Tuning a nanobody against a STAS domain protein

The target was a STAS domain protein from Methanoregulaceae: MELQCENRGEIRVVRVSGRIDSSNADEFSRDIRRVITGGSRQLLLDFAGVPYINSAGLRAVLVAAKSLKMPGDRCVICGLSPEVKEIFELAGFMNILRTYPSVDDAITHW

The starting binder was this nanobody: QVKLEESGGGSVQTGGSLRLTCAASGRTSNIAVMGWFRQAPGKEREFVSGIILDFGYTGYADSVKGRFTISRDNAKNTVDLQMNSLKPEDTAIYYCAARESLSSSDGGTYKTYWGQGTQVTVSS

This is the structural model for those sequences.
Amino acid sequence: MELQCENRGEIRVVRVSGRIDSSNADEFSRDIRRVITGGSRQLLLDFAGVPYINSAGLRAVLVAAKSLKMPGDRCVICGLSPEVKEIFELAGFMNILRTYPSVDDAITHW
Amino acid sequence: QVKLEESGGGSVQTGGSLRLTCAASGRTSNIAVMGWFRQAPGKEREFVSGIILDFGYTGYADSVKGRFTISRDNAKNTVDLQMNSLKPEDTAIYYCAARESLSSSDGGTYKTYWGQGTQVTVSS
């Protein structure tokens, strides 16, 4: 699992590649927290390269979303595969996170 | 394989309460999330509530938040939905769903398991 970060204006785009499982979920959580504590208030998580996420990975996403709770903060996800999207839907994450098909779609509708 | 059985459905008056139970049996150790969807006649199936079994996070659709409570019983492998302050618009078939967090044994596709559904009818 690898993270690649870039800025699109004020939006911090974090591209996640690979499986999020028990071997790396803590690292994933720490890396996302580091991006947020580094001052990013507009966070876009690009999951196009994520074929699998476990419960610990879901927890990390939830913590990230709740960390951006101030007015004007935003945490958005894009690129969810059908399989990962079903897990997000059943867990109720669609009620707390906006999702888009791609980075460009998310930025266009920011 | 995982099998889901719903119970607790029925008819009540507006303002009444019902408790639905979903019992999971079979190879349940790989289930990460369980929850409820509902489908009214002529409408699309919609999310109602879910729970992440590992750490107990609960999610709710806005239309039921504050009225419905999802809970789990690890010893019985059950998930309950307590439905209070029921309204006629809550009338639907309620389906239990369970989602695996690991690759399926049949080729790497994750499986979602569904119950047969239980009817809830709320009269005015």

The site was mostly helical. Target residues Leu58, Leu62, Ile87, Leu90, Ala91 and Phe93 formed a hydrophobic surface, bordered by the acidic Glu83 and Glu86 and a loop carrying Tyr52. The nanobody covered Leu90 with its Val33, Phe37, Phe47 and Ala97, laid CDR2 along the helix bearing Ser55 and Arg59, and reached Tyr52 and the acidic edge with CDR3. Numbering runs sequentially along each chain and follows no antibody scheme.

Every structure and binding outcome here is a prediction, with no measurement behind it. Each mutant was made from the best design so far, the current lead, and compared with it.

1. F55V scored far below the starting design. In CDR2, Phe55 had rested against the target's Ser55 and Arg59, and with valine there the nanobody could not be placed reliably. A short, branched side chain probably could not replace the broad surface that a ring offers to an arginine.

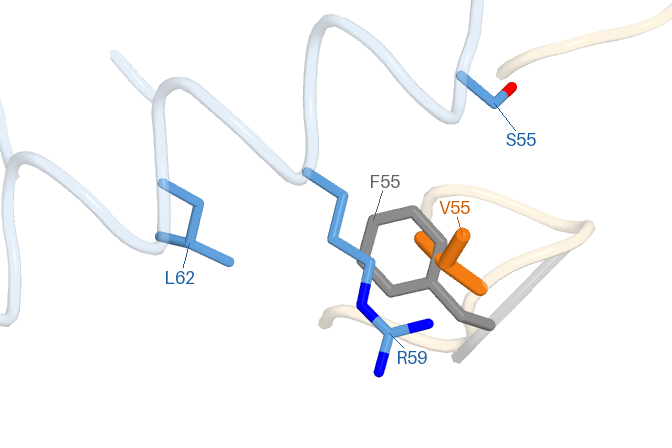
F55V beside target Ser55, Arg59 and Leu62, with the old side chain in gray, the new one in orange and target residues in blue. In every panel, a dashed line is a polar contact in that particular model; some don't hold up in repeat predictions, and the text doesn't count them.

2. T112S was predicted to bind better and became the current lead. Both side chains at this CDR3 position hydrogen-bonded to the target's Glu86. Elsewhere, binder Arg99 traded packing against Glu83 for Leu90, Tyr110 gained contact with Val84 and a hydrogen bond to the Ile53 backbone, and Leu102 eased away from Tyr52. Removing a methyl group while keeping the hydroxyl may have let the loop settle more comfortably.

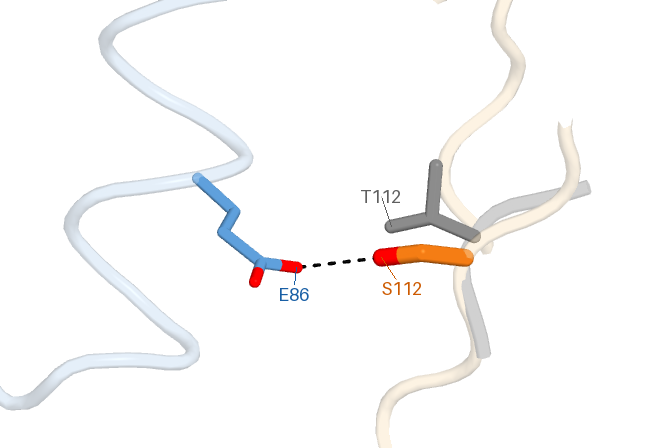
T112S with target Glu86.

3. G50Y with L102N was computed to be highly unfavorable. Binder Gly50 in CDR2 had only grazed the target's Leu90, as Leu102 in CDR3 had grazed Tyr52, and the mutant gave no dependable binding geometry. A tyrosine may have been too bulky for the space beside Leu90, but neither change was tested alone.

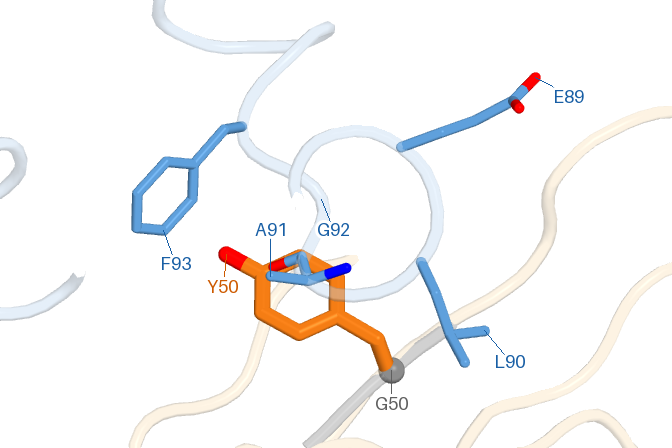
G50Y, with the mutant laid onto the earlier design's pose, near target Glu89, Leu90, Ala91, Gly92 and Phe93.

4. A32L with G108P outperformed the current lead by a wide margin in silico, and both were carried forward. In CDR1, Ala32 had just brushed the target's Ser55, whereas leucine reached Asn54 and Ile87. In CDR3, Gly108 had skimmed the target's Arg19, whereas proline lay against Tyr52. Binder Tyr110 switched its hydrogen bond from the backbone of Ile53 to that of Pro51 and left Val84. Added nonpolar contact and a stiffer loop are plausible reasons, though the credit cannot be divided.

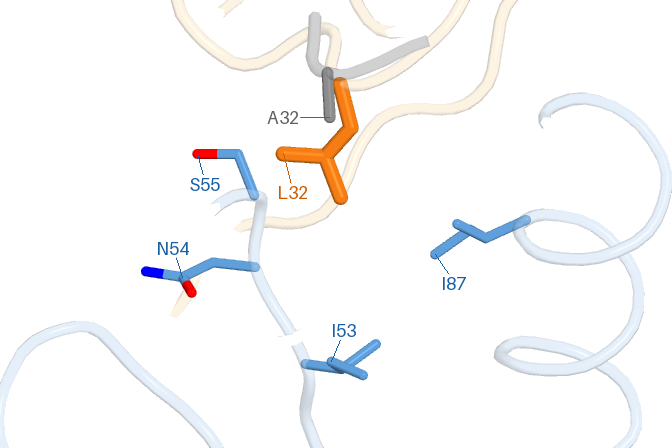
A32L among target Ile53, Asn54, Ser55 and Ile87.

5. K111R scored level with the current lead and was not kept. Neither lysine nor arginine at this CDR3 position made lasting contact with the target, and the positive charge was preserved, so the interface probably had little to respond to.

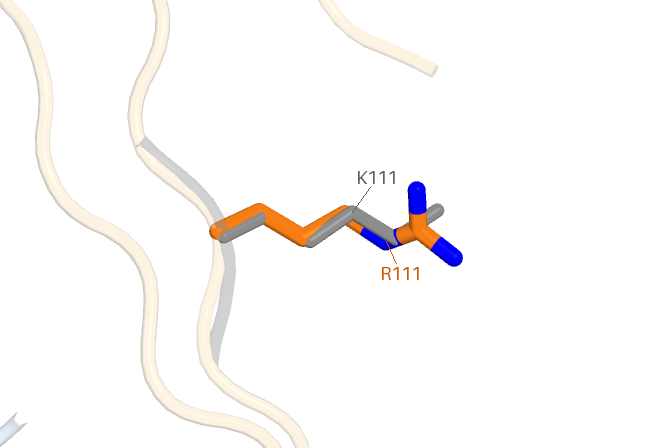
K111R, with no target residue close enough to draw.

6. I52Y was predicted to be severely damaging. Ile52 in CDR2 had nestled among the target's Leu58, Ala91 and Phe93, and the tyrosine mutant found no convincing placement. That hydrophobic patch likely had too little room for a long, rigid ring and no good partner for its hydroxyl.

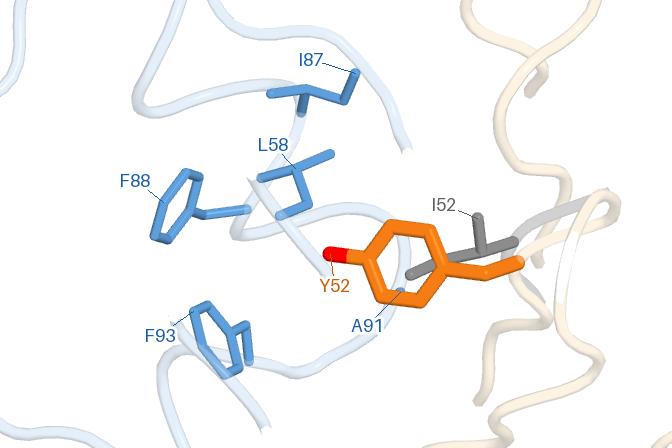
I52Y with target Leu58, Ile87, Phe88, Ala91 and Phe93.

7. L102V scored above the current lead and replaced it. Leucine had made only glancing contact with the target's Tyr52, and valine had no steady partner at all. Around it, binder Ser101 gained a hydrogen bond and packing with Tyr52, and Pro108 met Arg19. Binder Ser103 lost its hold on those same target residues, and Leu32 drew back from Ile87. The benefit was presumably indirect, through the shape of CDR3.

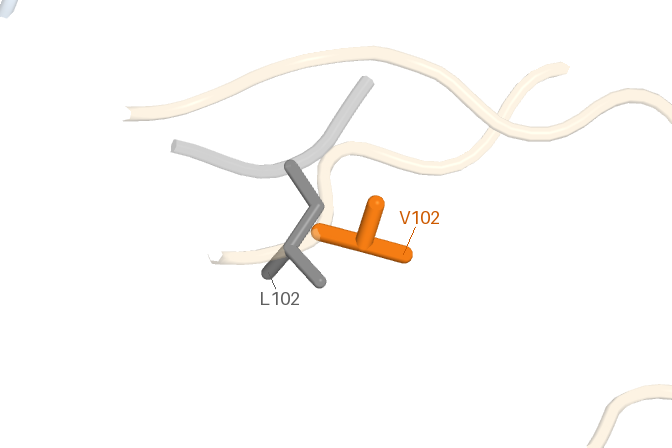
L102V, with no target residue near enough to show.

8. F55Y with Y110R was predicted to bind worse. The ring at binder position 55 kept the target's Arg59 and exchanged Ser55 for Leu62. Tyr110 had lain against target Tyr52, Glu83, Val84 and Ile87 while hydrogen-bonding to the Ile53 backbone, but arginine held none of these, despite the acid nearby. Other contacts came and went, with binder Ser101 losing its hydrogen bond to Tyr52. Removing Tyr110 seems the likelier cause, although the pairing leaves that open.

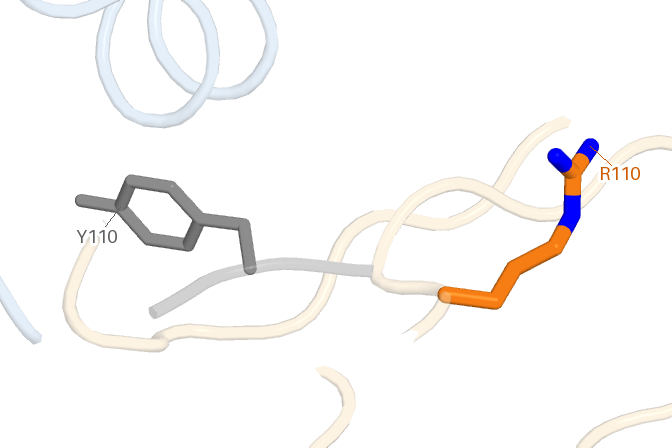
Y110R, with the old binder laid onto the new pose and no target residue close enough to draw.

9. G35M with F55W underperformed badly in silico. Gly35 in CDR1 had scarcely touched the target's Leu90. Methionine pressed against it, while binder Val33 and Ala97 lost their packing there and Ser112 lost its hydrogen bond to Glu86. Tryptophan, like tyrosine before it, contacted target Arg59 and Leu62. Methionine may have pushed Leu90 out of its seat, though tryptophan could also have contributed.

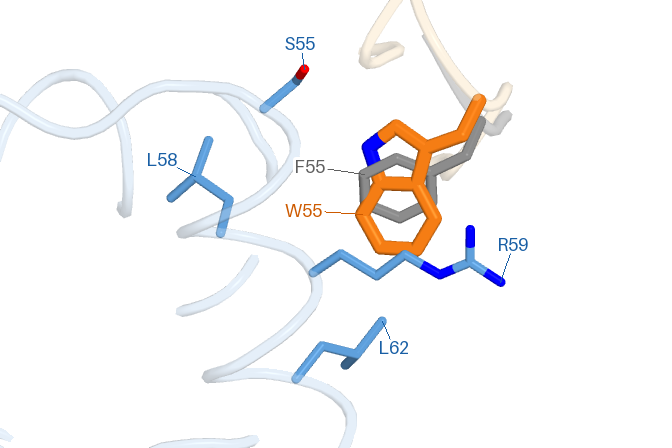
F55W alongside target Ser55, Leu58, Arg59 and Leu62.

10. G35R was predicted to bind far worse. Where the binder's glycine had sat lightly against target Leu90, arginine left the complex without a trustworthy arrangement. This single change suggested that position 35 is sensitive in its own right, probably because a long, charged side chain intrudes on the nonpolar space that receives Leu90.

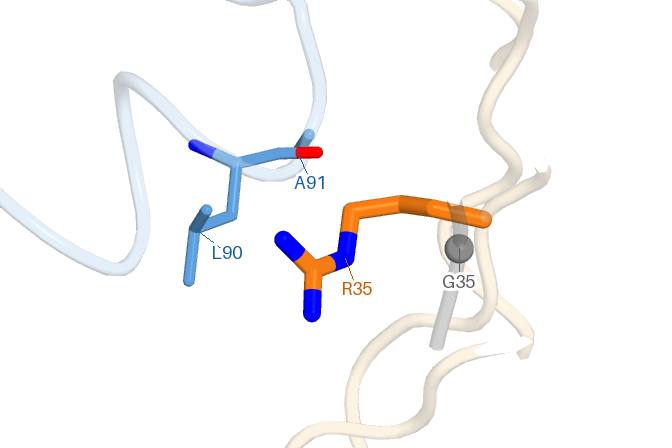
G35R next to target Leu90 and Ala91.

11. Y57F was predicted to be tolerated, with no gain, so tyrosine stayed. Either ring at this CDR2 position lay against the target's Leu62 and Phe93. The aromatic surface apparently did the work, and the hydroxyl added little.

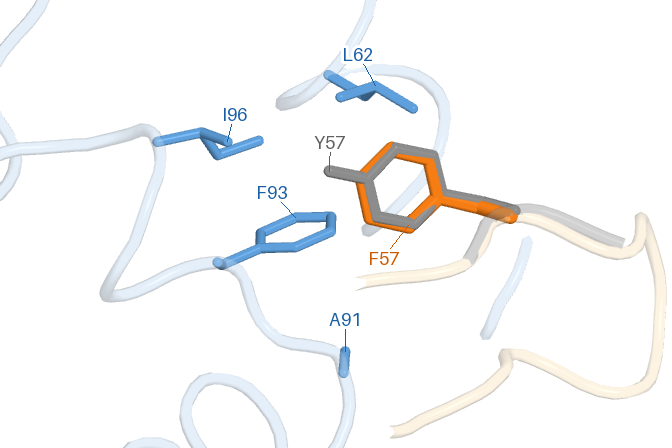
Y57F with target Leu62, Ala91, Phe93 and Ile96.

12. D106S with K111R scored about the same as the current lead, and neither was adopted. Binder position 106 hydrogen-bonded to the target's Arg19 through its backbone, which serine could do as well as aspartate. Position 111 again had no steady partner. The negative charge at 106 seemed dispensable, even near an arginine.

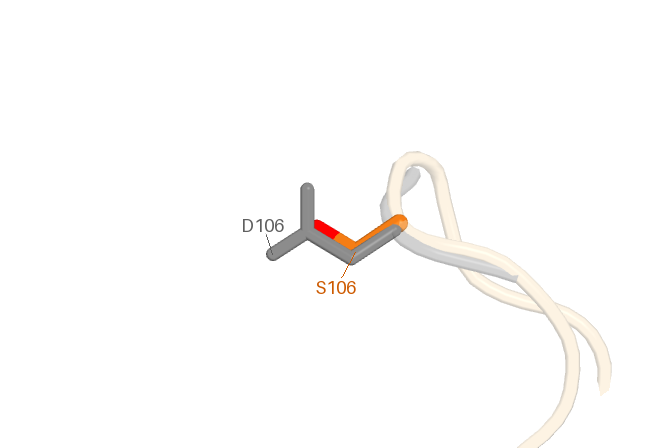
D106S, with no target residue within drawing distance.

13. G59A with P108H was computed to be unfavorable. Alanine in CDR2 firmed up a faint contact with the target's Gly92. Histidine kept proline's contact with target Tyr52 and gave up Arg19 for Pro51, adding a hydrogen bond to that backbone. Binder Tyr60 gained a backbone hydrogen bond to Asn95, while Tyr110 lost Val84. These contacts do not readily explain the decline; losing proline's rigidity is one possibility.

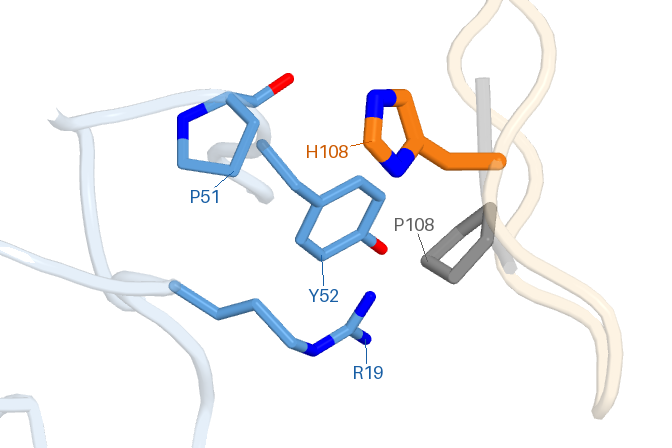
P108H near target Arg19, Pro51 and Tyr52.

14. L32I made no appreciable difference in silico, and leucine remained. By now binder Leu32 only brushed the target's Ile53, Ser55 and Ile87, and isoleucine made similarly light contact with Tyr52, Ile53, Ser55 and Leu58. Such a loose fit probably could not discriminate between the two isomers.

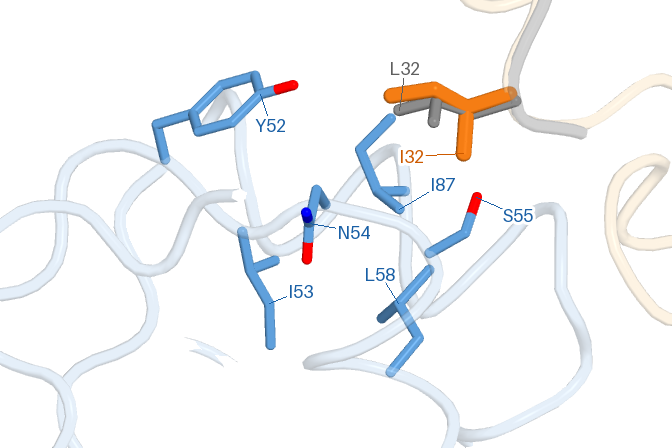
L32I amid target Tyr52, Ile53, Asn54, Ser55, Leu58 and Ile87.

15. S112N was computed to be neutral and was set aside. Asparagine preserved serine's hydrogen bond to the target's Glu86, although binder Arg99 lost its salt bridge to that residue. The contacts do not reveal why this loss carried no evident cost.

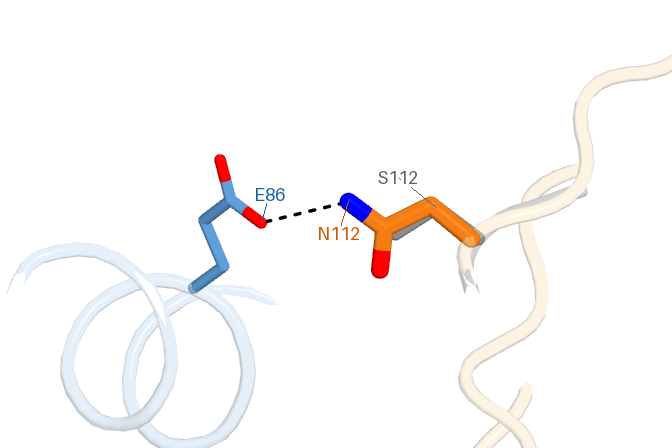
S112N with target Glu86.

16. D54T scored on a par with the current lead, which stayed in place. Both residues at this CDR2 position touched and hydrogen-bonded to the target's Ser55, and binder Pro108 picked up a backbone hydrogen bond to Arg19. A small polar side chain appeared sufficient at 54, with or without charge.

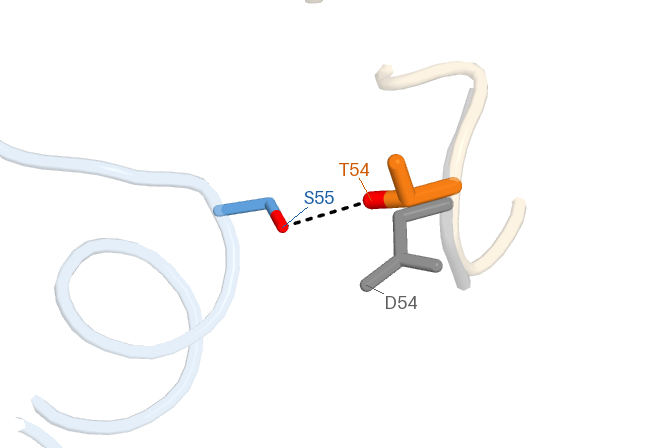
D54T beside target Ser55.

The best design overall was mutant 7, carrying A32L, L102V, G108P and T112S. It was predicted to bind far better than the start, with a confidently modelled interface.

Its sequence was: QVKLEESGGGSVQTGGSLRLTCAASGRTSNILVMGWFRQAPGKEREFVSGIILDFGYTGYADSVKGRFTISRDNAKNTVDLQMNSLKPEDTAIYYCAARESVSSSDGPTYKSYWGQGTQVTVSS

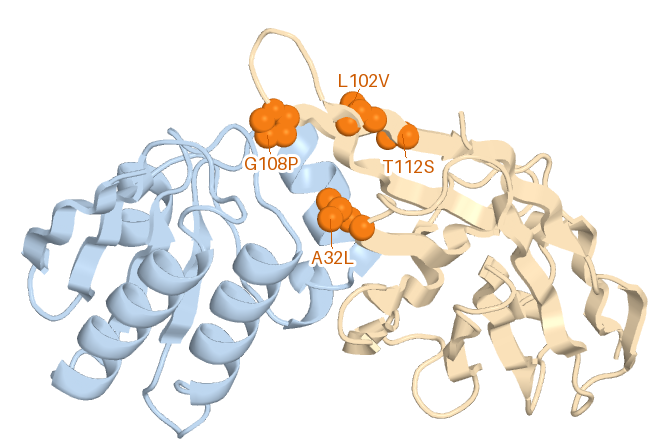
The final complex, with the target in pale blue, the binder in pale orange and the side chains that differ from the start as orange spheres.

The predictions favored a binder that left room for the target's Leu90 and surrounded it with nonpolar residues, here Val33, Phe37, Phe47 and Ala97. Glycine was the safe choice at binder positions 35 and 50, since every mutant with bulk there scored far below the current lead, although only G35R was tested alone. In CDR2, the preferred pattern was isoleucine at 52 against target Leu58, Ala91 and Phe93, a small hydrogen-bonding residue at 54, phenylalanine at 55 and an aromatic ring at 57.

In CDR3, the predictions favored Ser101 and Tyr110 against the target's Tyr52 loop, with Arg99 and a small polar residue at 112 facing Glu86. Serine outperformed threonine at 112 in silico, and asparagine matched serine. Valine was preferred to leucine at 102, apparently for loop shape, and Pro108 was advantageous together with leucine at 32 in CDR1, where isoleucine served equally well. On this computed evidence, the things to avoid are crowding the target's Leu90, putting a large ring at binder position 52, shrinking Phe55 and, less certainly, replacing Pro108 or Tyr110.